# An antibody Fv against a Corynebacterium IrrE-like protein

Our target was an IrrE N-terminal-like domain-containing protein from Corynebacterium. Its site combined a glycine-rich loop with neighboring strands and helices, and carried many lysines, arginines and histidines.

Target sequence: MGVEVVYHRGGVKGLWIPETRTITLREGMGHRKLRSTFAHELGHAAHDDWPMQDRRLHARQEKAADEFAACVLITPESYEQAERLVGCHEGSMAIELGVTTHIINAWRNLYARQFA

Starting Fv: VH: EVKLHQSGAELVNPGASVKISCKAPGYDFTLHDMEWVKQRPGHGLEWIGEIDPDDGETNYNEKFKDKATFTADTSSNTAYMQLSSLTSDDSAVYYCAKEDDGYWGQGTTVTVSS VL: DIELTQSPSSMYASLGERVTITCKASQDDKSVVNWFQQKPGKSPKTLIYHNTRLADGVPSRFSGSGSGQDYSLIISSLEFEDMGIYYCLQDGPNTATFGGGTKLELK

Backbone model:
């Protein structure tokens, strides 16, 4: 694997640094933010992402990392169970599944494309 | 494209409140903290604080915690800063800025009349 | 609280010159430093975030370096459009602090 994890105070929630294969994470984040941020950066690591000047290519990398995180953190079964317990509001779902609302929305968008 | 659009200039009386909006289309609004910055004429930049639109968590510069209140509306991709109990020292340009490699709003000038 | 000392407060430089602006933190607390440019009458523009990362659309002649307590913004070859005021920001866990600014003028 060869991925190093480093923590920092302040700044952005996390970064993927391909030059040193390092994931950075901001200290002090709650469980949901930390899980979601780490899974997102792991997506970049798994895809061996490098910075892109083209905004469309950059956006595709970010979308793929979000989808990676969503698939690692959420299953169709866990999603359905959570929805039965707390309803469909994204905030309630995020708390129940232990992720951010951003990851809930990434899951929903991915599921919609795959479930014709 | 990412573009931050702030509400227009305000001319207000001492003791009043204003609410500045910062509309942030073009990226996932909940992914990045929103920063707020003050600049008085002829002065440098002063950090007011930040909000995470995902869960509403805020951090305020101690100097501004009794002055500024942040909110975010994820349904409209809009962040807000309310400034209360305005005095002449609050006359400044106020900016919103996206946290990471971010873009800045065009600024909102607040003028507190005497 | 962390003090952030930005130097110089102003400077003159010639086109093509290498320019270095520094920020010194009063202690190493593993915070990150960002750099901004502001031209007269305009909003600030992010140049560098997370110490060394070049912001979107920023020319490669700009770079950031440093860690711990000493941070620098470097312009490898000054261009006319680079005139303006530069700020560093130390972004910590509960608060952030701007440096006092550096006005960069053509010699």
């Amino acid at each position: 694997m060869g991925v190093e994890v480093v923590y920092h105070r302040g700044g952005v929630k996390g970064l993927w640094i391909p030059e040193t294969r390092t994931i950075t994470l901001r200290e002090g984040m709650g469980h949901r933010k930390l899980r979601s941020t780490f899974a997102h950066e792991l997506g970049h690591a798994a895809h061996d992402d490098w910075p892109m000047q083209d905004r469309r290519l950059h956006a595709r990398q970010e979308k793929a990392a979000d989808e990676f995180a969503a698939c690692v953190l959420i299953t169709p079964e866990s999603y359905e169970q959570a929805e039965r317990l707390v309803g469909c509001h994204e905030g309630s779902m995020a708390i129940e599944l232990g992720v951010t609302t951003h990851i809930i929305n990434a899951w929903r968008n991915l599921y919609a494309r795959q479930f014709a | 494209e990412v573009k931050l659009h702030q509400s227009g200039a305000e001319l207000v009386n001492p003791g009043a409140s204003v609410k500045i909006s910062c509309k942030a289309p073009g990226y996932d609004f909940t992914l990045h903290d929103m920063e707020w910055v003050k600049q008085r004429p002829g002065h440098g930049l002063e950090w007011i604080g930040e909000i995470d639109p995902d869960d509403g968590e805020t951090n305020y510069n101690e100097k501004f915690k009794d002055k500024a209140t942040f909110t975010a509306d994820t349904s409209s991709n809009t962040a807000y800063m309310q400034l209360s109990s305005l005095t002449s020292d609050d006359s400044a340009v106020y900016y919103c800025a996206k946290e990471d490699d971010g873009y800045w709003g065009q600024g909102t000038t607040v003028t507190v009349s005497s | 609280d962390i003090e952030l000392t930005q130097s110089p407060s102003s400077m003159y430089a010639s086109l093509g010159e290498r320019v270095t602006i520094t920020c010194k933190a009063s202690q190493d607390d593993k915070s990150v430093v960002n750099w901004f440019q502001q031209k007269p009458g305009k909003s600030p523009k992010t140049l560098i975030y997370h110490n060394t990362r070049l912001a979107d659309g920023v020319p490669s002649r700009f770079s950031g370096s440093g860690s711990g307590q000493d941070y620098s913004l470097i312009i490898s070859s000054l261009e006319f459009e680079d005139m303006g005021i530069y700020y560093c920001l130390q972004d910590g866990p509960n608060t952030a602090t701007f440096g006092g600014g550096t006005k960069l003028e053509l010699k």

Every structure and binding outcome here came from a computer prediction, and nothing was measured at the bench. Numbering is sequential along each chain; antibody residues are marked heavy or light, and all others belong to the target. We compared each mutant with the template, the best design up to that point.

## Around target Lys13, Lys33 and Arg9

We began with heavy Asp52Tyr/light His50Gln. The aspartate had formed salt bridges with Lys13 and Lys33, while the histidine lay against His8 and Leu15. With both mutations present, the predicted hold on the target loosened sharply. No reliable pose emerged, although lost charge pairing was a plausible cause.

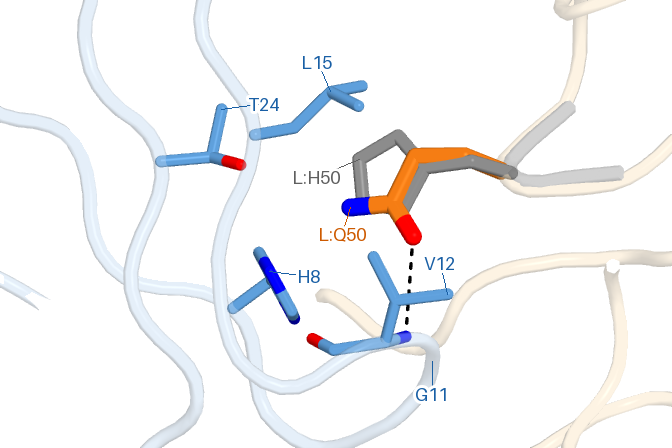
Light His50Gln near His8 and Leu15, with the old side chain gray, the new one orange and target residues blue. The close-ups each come from a single predicted structure, whose polar contacts are dashed; only those that persist from model to model count as bonds in the text.

Light Pro93Lys replaced a proline resting on Arg9. Predicted affinity stood above that of the starting design, and this became the template. The lysine only grazed the target, so the benefit may have been indirect: light Asp29 now paired with Arg9, and heavy Asp33 with Lys13.

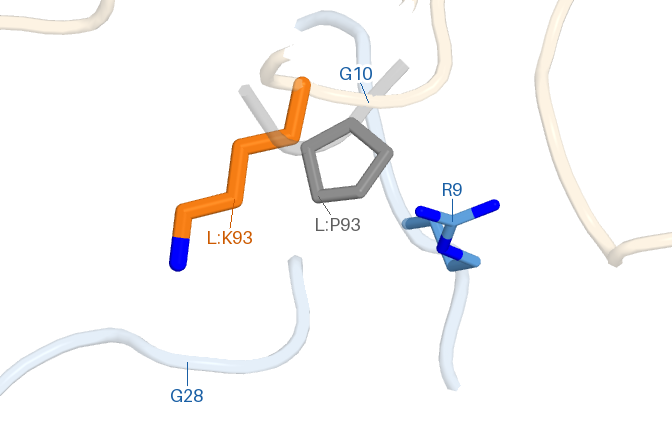
Light Pro93Lys beside Arg9, Gly10 and Gly28.

Heavy Asp33Leu/Asp52Tyr changed acids that shared Lys13 and also reached Arg26 and Lys33, respectively. For this mutant, modelled binding deteriorated greatly. Its placement was uncertain, but uncharged, bulky side chains presumably suited this basic patch poorly.

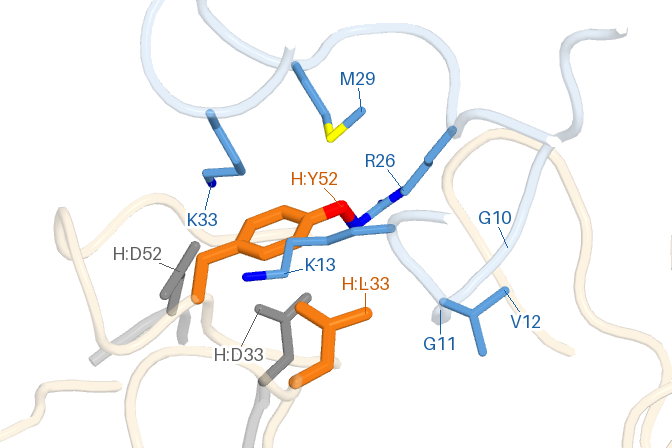
Heavy Asp33Leu/Asp52Tyr near Lys13, Arg26 and Lys33.

Heavy Asp52Asn/light Asp56Pro altered the same lysine-binding aspartate and another paired with Arg55. The predicted hold loosened. The proline settled against Arg55 and His58, but the asparagine scarcely reached Lys33. Because asparagine is about the size of aspartate, charge seemed to matter at heavy 52, though the proline could have contributed.

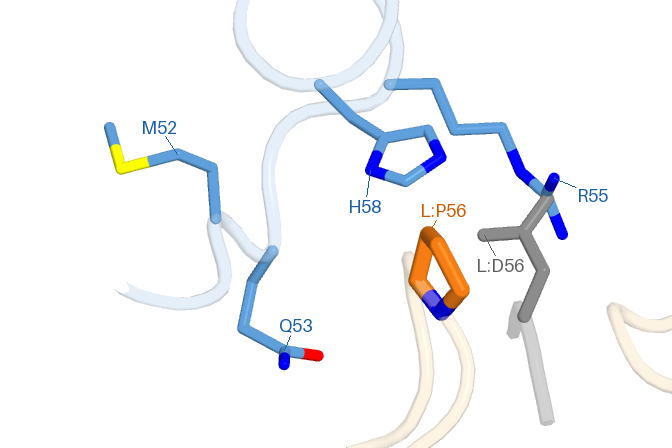
Light Asp56Pro beside Arg55 and His58.

Next came heavy Leu31Asn with light Asp29Gln/Lys30Arg. The leucine had contacted Lys13 and His102, the aspartate Arg9, and the lysine Arg9 and Glu27. Computed affinity stood far below the template's. Without a dependable pose, we could not single out a cause.

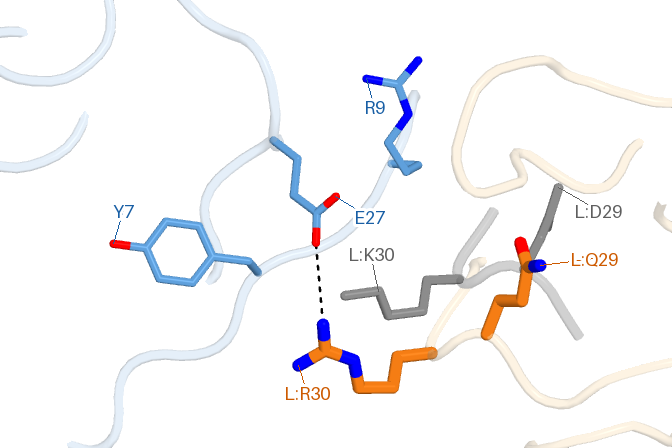
Light Asp29Gln/Lys30Arg near Tyr7, Arg9 and Glu27.

## Around target Leu15 and Thr101

In heavy Glu57Arg/light Arg53Gln, the original glutamate had paired with Lys33, while the original arginine lay on Leu15 and hydrogen-bonded to the Trp16 backbone. Predicted binding deteriorated severely, leaving the pose unresolved. Repulsion from Lys33 and loss of the backbone bond were both possible reasons.

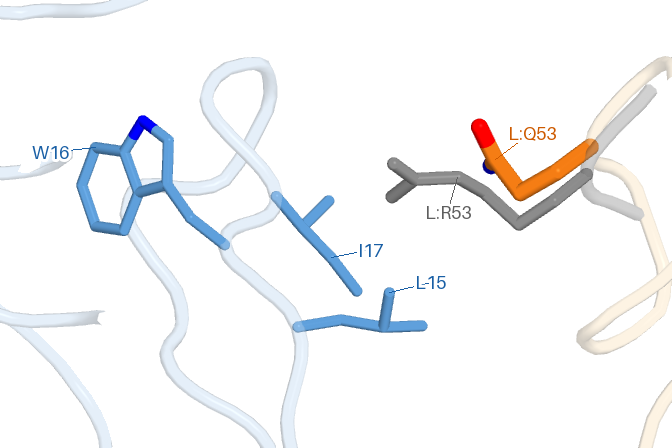
Light Arg53Gln laid onto the earlier design's pose, beside Leu15 and Trp16.

Heavy Asp54Glu/light Asp56Asn lengthened an acid touching Thr100 and Thr101 and neutralized the partner of Arg55. With this pair present, the modelled hold tightened, and it became the template. The glutamate stayed on the threonines and added a salt bridge to Arg32, while the asparagine only brushed Gln53 and Arg55. Extra reach may have helped, but neither mutation was tried alone.

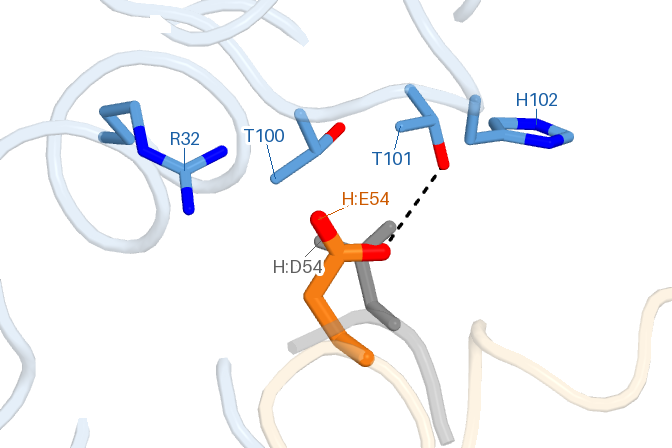
Heavy Asp54Glu among Arg32, Thr100 and Thr101.

Light Asp29Trp/His50Trp replaced the acid paired with Arg9 and the histidine against His8 and Leu15. Predicted affinity fell far below the template's. No trustworthy contacts could be read; perhaps the large rings did not fit.

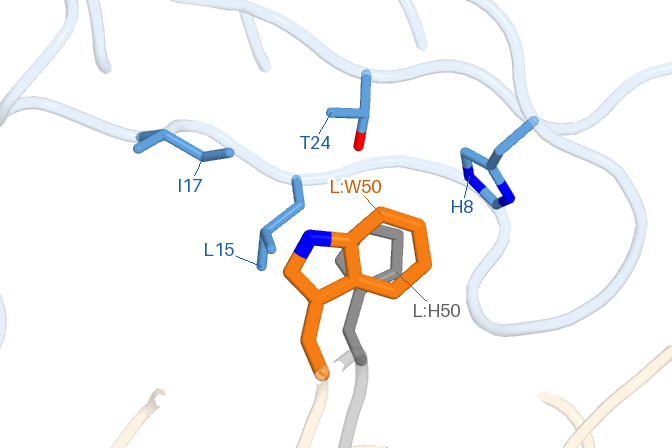
Light His50Trp near His8, Leu15 and Thr24.

Heavy Asp33Glu/light Arg53Lys kept the charges of an acid bridging Lys13 and Arg26 and a base contacting Leu15 and Trp16. For this mutant, computed binding deteriorated. The glutamate retained only Arg26, and the lysine only Leu15, suggesting that side-chain geometry mattered as well as charge.

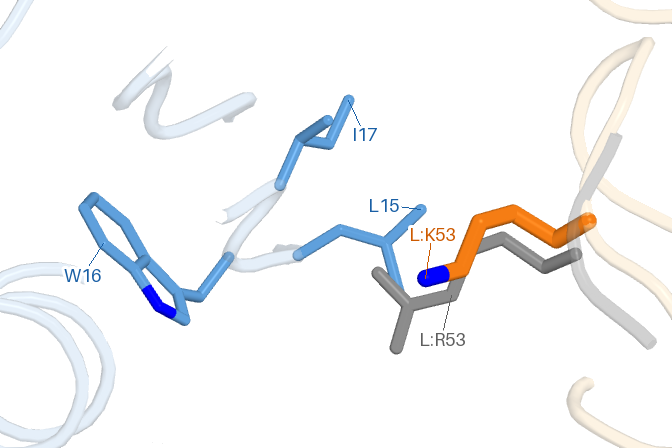
Light Arg53Lys beside Leu15 and Trp16.

Heavy Asp52Tyr/Glu54Arg changed the acids paired with Lys13, Lys33 and Arg32. The predicted hold loosened drastically. There was no credible pose, but removing acids and adding an arginine probably worked against this positive surface.

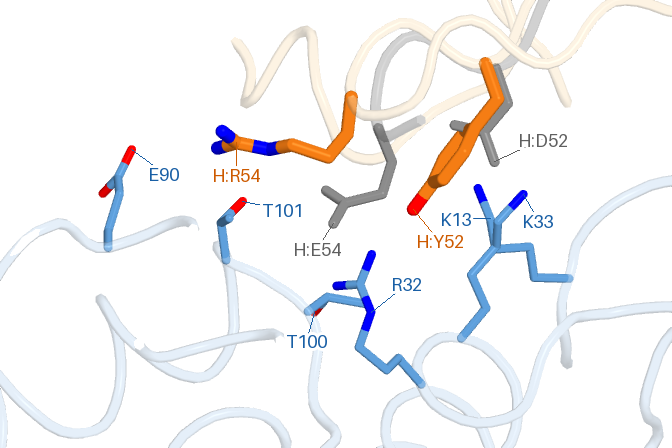
Heavy Asp52Tyr/Glu54Arg laid onto the earlier design's pose, near Lys13, Arg32 and Lys33.

Heavy Thr30Val/light Arg53Tyr replaced a threonine skimming Lys13 and Thr101, and the arginine on Leu15 and Trp16. Expected affinity stood far below the template's, with no settled pose. Every mutant lacking light Arg53 had fared worse, hinting that its backbone bond mattered, although another mutation always came along.

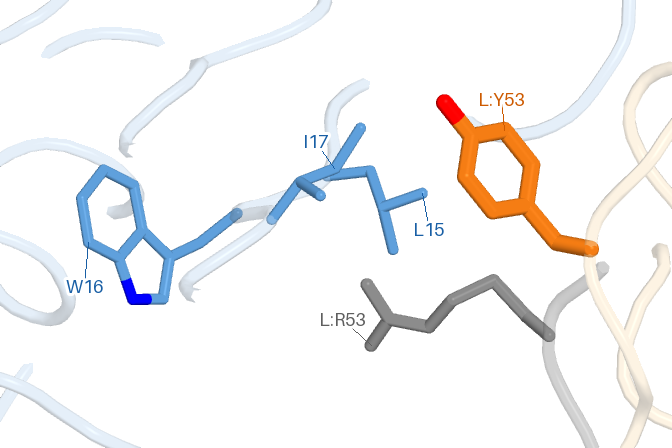
Light Arg53Tyr near Leu15, Trp16 and Ile17.

## The glycine-rich loop and its neighbors

Heavy Glu99Gln neutralized a side chain that leaned on Val12 and paired with Arg26. Predicted binding persisted about unchanged, and the template was kept. The glutamine stayed on Val12 and hydrogen-bonded to Arg26 and the Gly11 backbone, apparently compensating for the salt bridge.

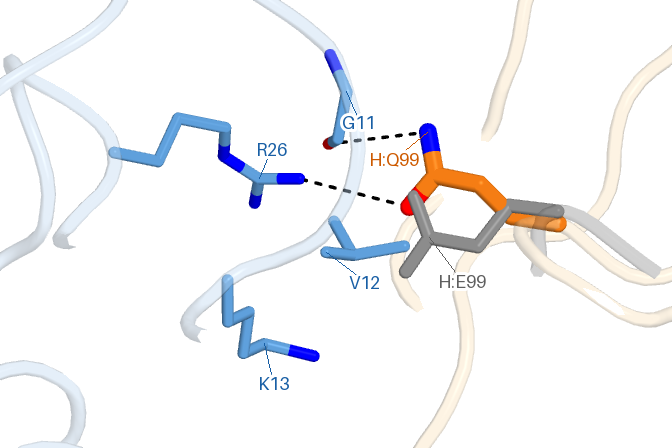
Heavy Glu99Gln among Gly11, Val12 and Arg26.

Light Lys30Leu replaced a lysine that paired with Glu27 and bonded backbone to backbone with Arg9. With this mutation alone, the modelled hold loosened sharply. The leucine kept the backbone bond and rested on Arg9, which pointed to the missing Glu27 salt bridge as the likely cost.

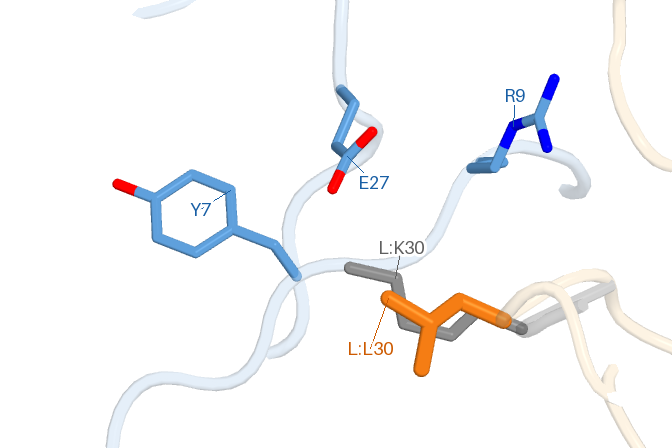
Light Lys30Leu beside Arg9 and Glu27.

Heavy Asp100Gly/light Asp91Phe removed an acid that hardly met Val12 and another that touched Gly10 and hydrogen-bonded to the Gly11 backbone. Predicted affinity rose above the template's, and both mutations were carried forward. The phenylalanine covered Gly10 and Gly11, while heavy Asp33 lost its bridge to Lys13 and heavy Glu99 its bridge to Arg26. Glycines leave the backbone open to an aromatic ring, which may have helped, as might shedding the acids.

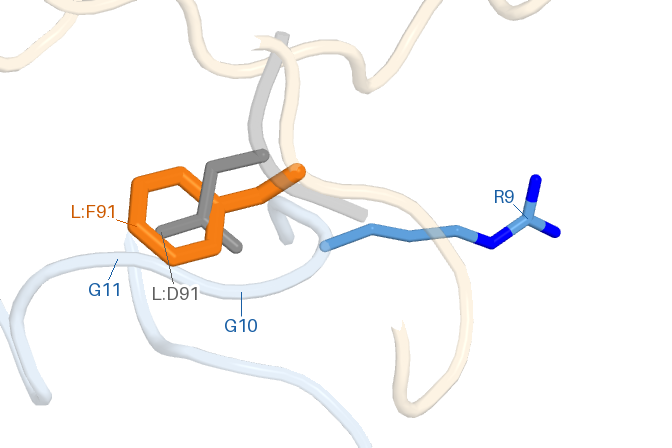
Light Asp91Phe near Gly10 and Gly11.

Heavy Asp52Lys/Asp55Leu with light Phe91Tyr changed acids sharing Lys33, along with that ring on the glycines. Computed binding deteriorated greatly. The tyrosine still covered the glycines, but the leucine had no lasting contact and the new lysine sat near Arg26. Disrupted charge pairing seemed the likelier explanation.

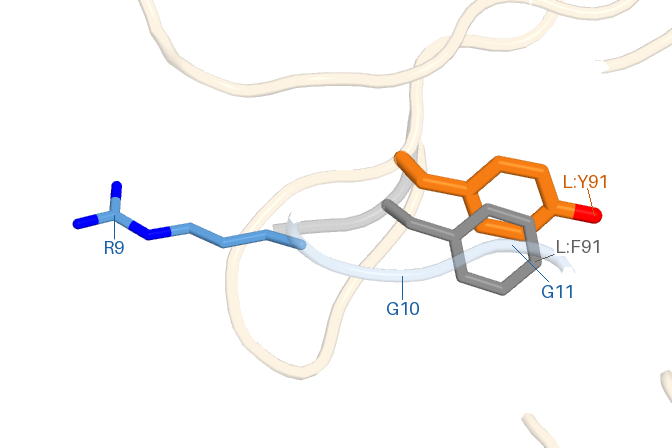
Light Phe91Tyr beside Arg9, Gly10 and Gly11.

## Around target His102 and Arg9

Heavy Asp28Gly/Glu99Gln/Asp101Asn removed an acid hydrogen-bonded to His102, another lying on Gly11 and Val12, and a third without a steady partner. With these present, the predicted hold tightened, giving a new template. The glutamine stayed on the loop, while the glycine and asparagine only grazed His102 and His58, respectively. Those contacts did not explain the gain, though new packing appeared elsewhere, including light Arg53 on Pro51.

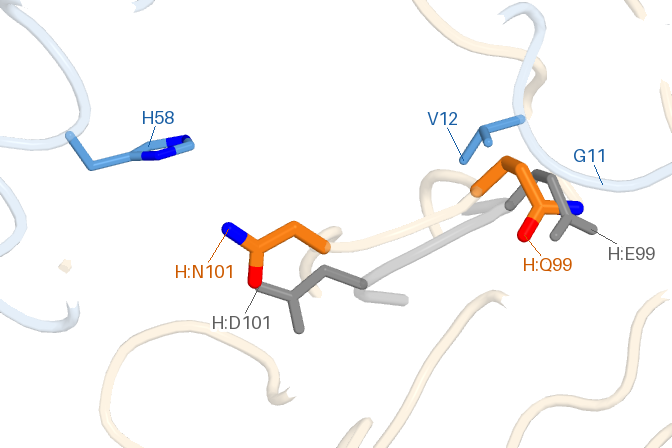
Heavy Glu99Gln/Asp101Asn near Gly11, Val12 and His58.

Heavy Leu31Phe/light Ser31Asp replaced the leucine contacting Lys13 and His102 and a serine just brushing Arg9. Predicted affinity stood about level with the template's, so neither mutation was kept. The phenylalanine also reached His40 and the aspartate paired with Arg9, but light Asp28 stopped packing against that arginine, perhaps offsetting the additions.

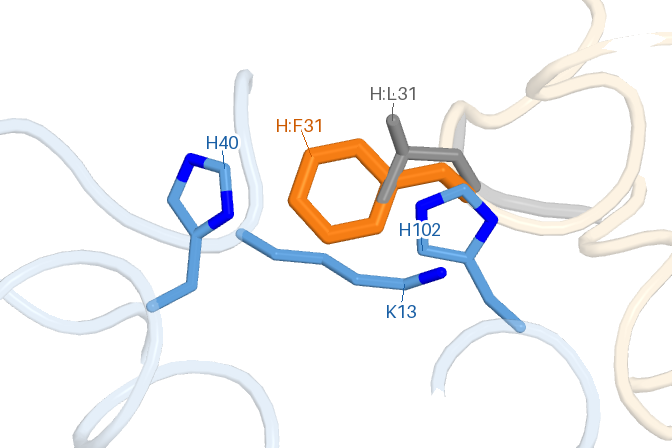
Heavy Leu31Phe among Lys13, His40 and His102.

Light Lys30Trp/Phe91Val changed the lysine contacting His8, Arg9 and Glu27, and the ring over the glycines. For this mutant, modelled binding deteriorated. The tryptophan found no stable partner and the valine reached only Gly10; either loss could have been responsible.

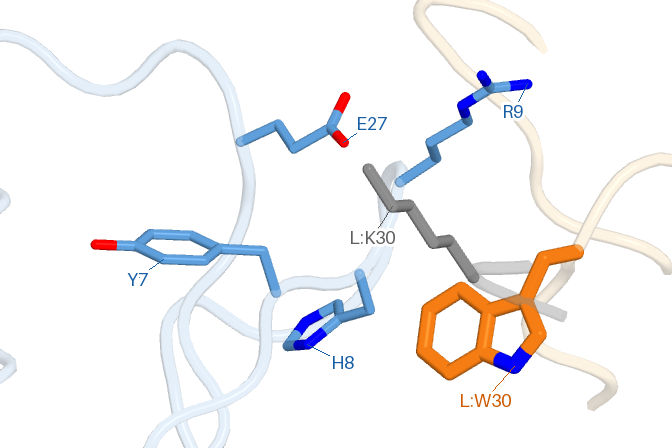
Light Lys30Trp near His8, Arg9 and Glu27.

## The whole interface

The best design carried heavy Asp28Gly/Asp54Glu/Glu99Gln/Asp100Gly/Asp101Asn and light Asp56Asn/Asp91Phe/Pro93Lys. It was predicted to bind far better than the start, with a confidently modelled interface.

Final Fv: VH: EVKLHQSGAELVNPGASVKISCKAPGYGFTLHDMEWVKQRPGHGLEWIGEIDPEDGETNYNEKFKDKATFTADTSSNTAYMQLSSLTSDDSAVYYCAKQGNGYWGQGTTVTVSS VL: DIELTQSPSSMYASLGERVTITCKASQDDKSVVNWFQQKPGKSPKTLIYHNTRLANGVPSRFSGSGSGQDYSLIISSLEFEDMGIYYCLQFGKNTATFGGGTKLELK

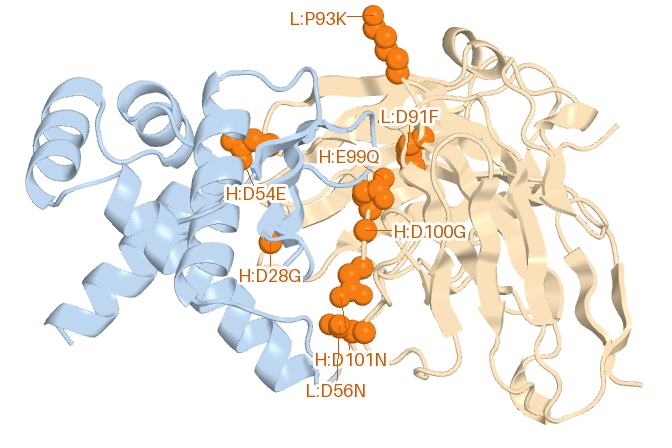
The final complex, with the target pale blue, the binder pale orange and side chains that differ from the start as orange spheres.

So what did this target want? On the heavy chain, the predictions favored acids facing its basic patch: heavy Asp33 at Arg26, heavy Asp52 between Lys13 and Lys33, heavy Glu54 at Arg32, and heavy Asp55 and Glu57 at Lys33. The acids at heavy 28, 99, 100 and 101 appeared dispensable.

Across the rest of the site, they favored light Lys30 paired with Glu27, light His50 against His8 and Leu15, light Arg53 reaching the Trp16 backbone, and light Phe91 over the glycines. Light Lys93 helped despite little direct contact. Of these, only the lysines were tested singly.

The predictions argued against neutral or positive replacements in the heavy acid cluster, hydrophobic residues at light 30, and assuming that a swap of like charges would preserve a contact.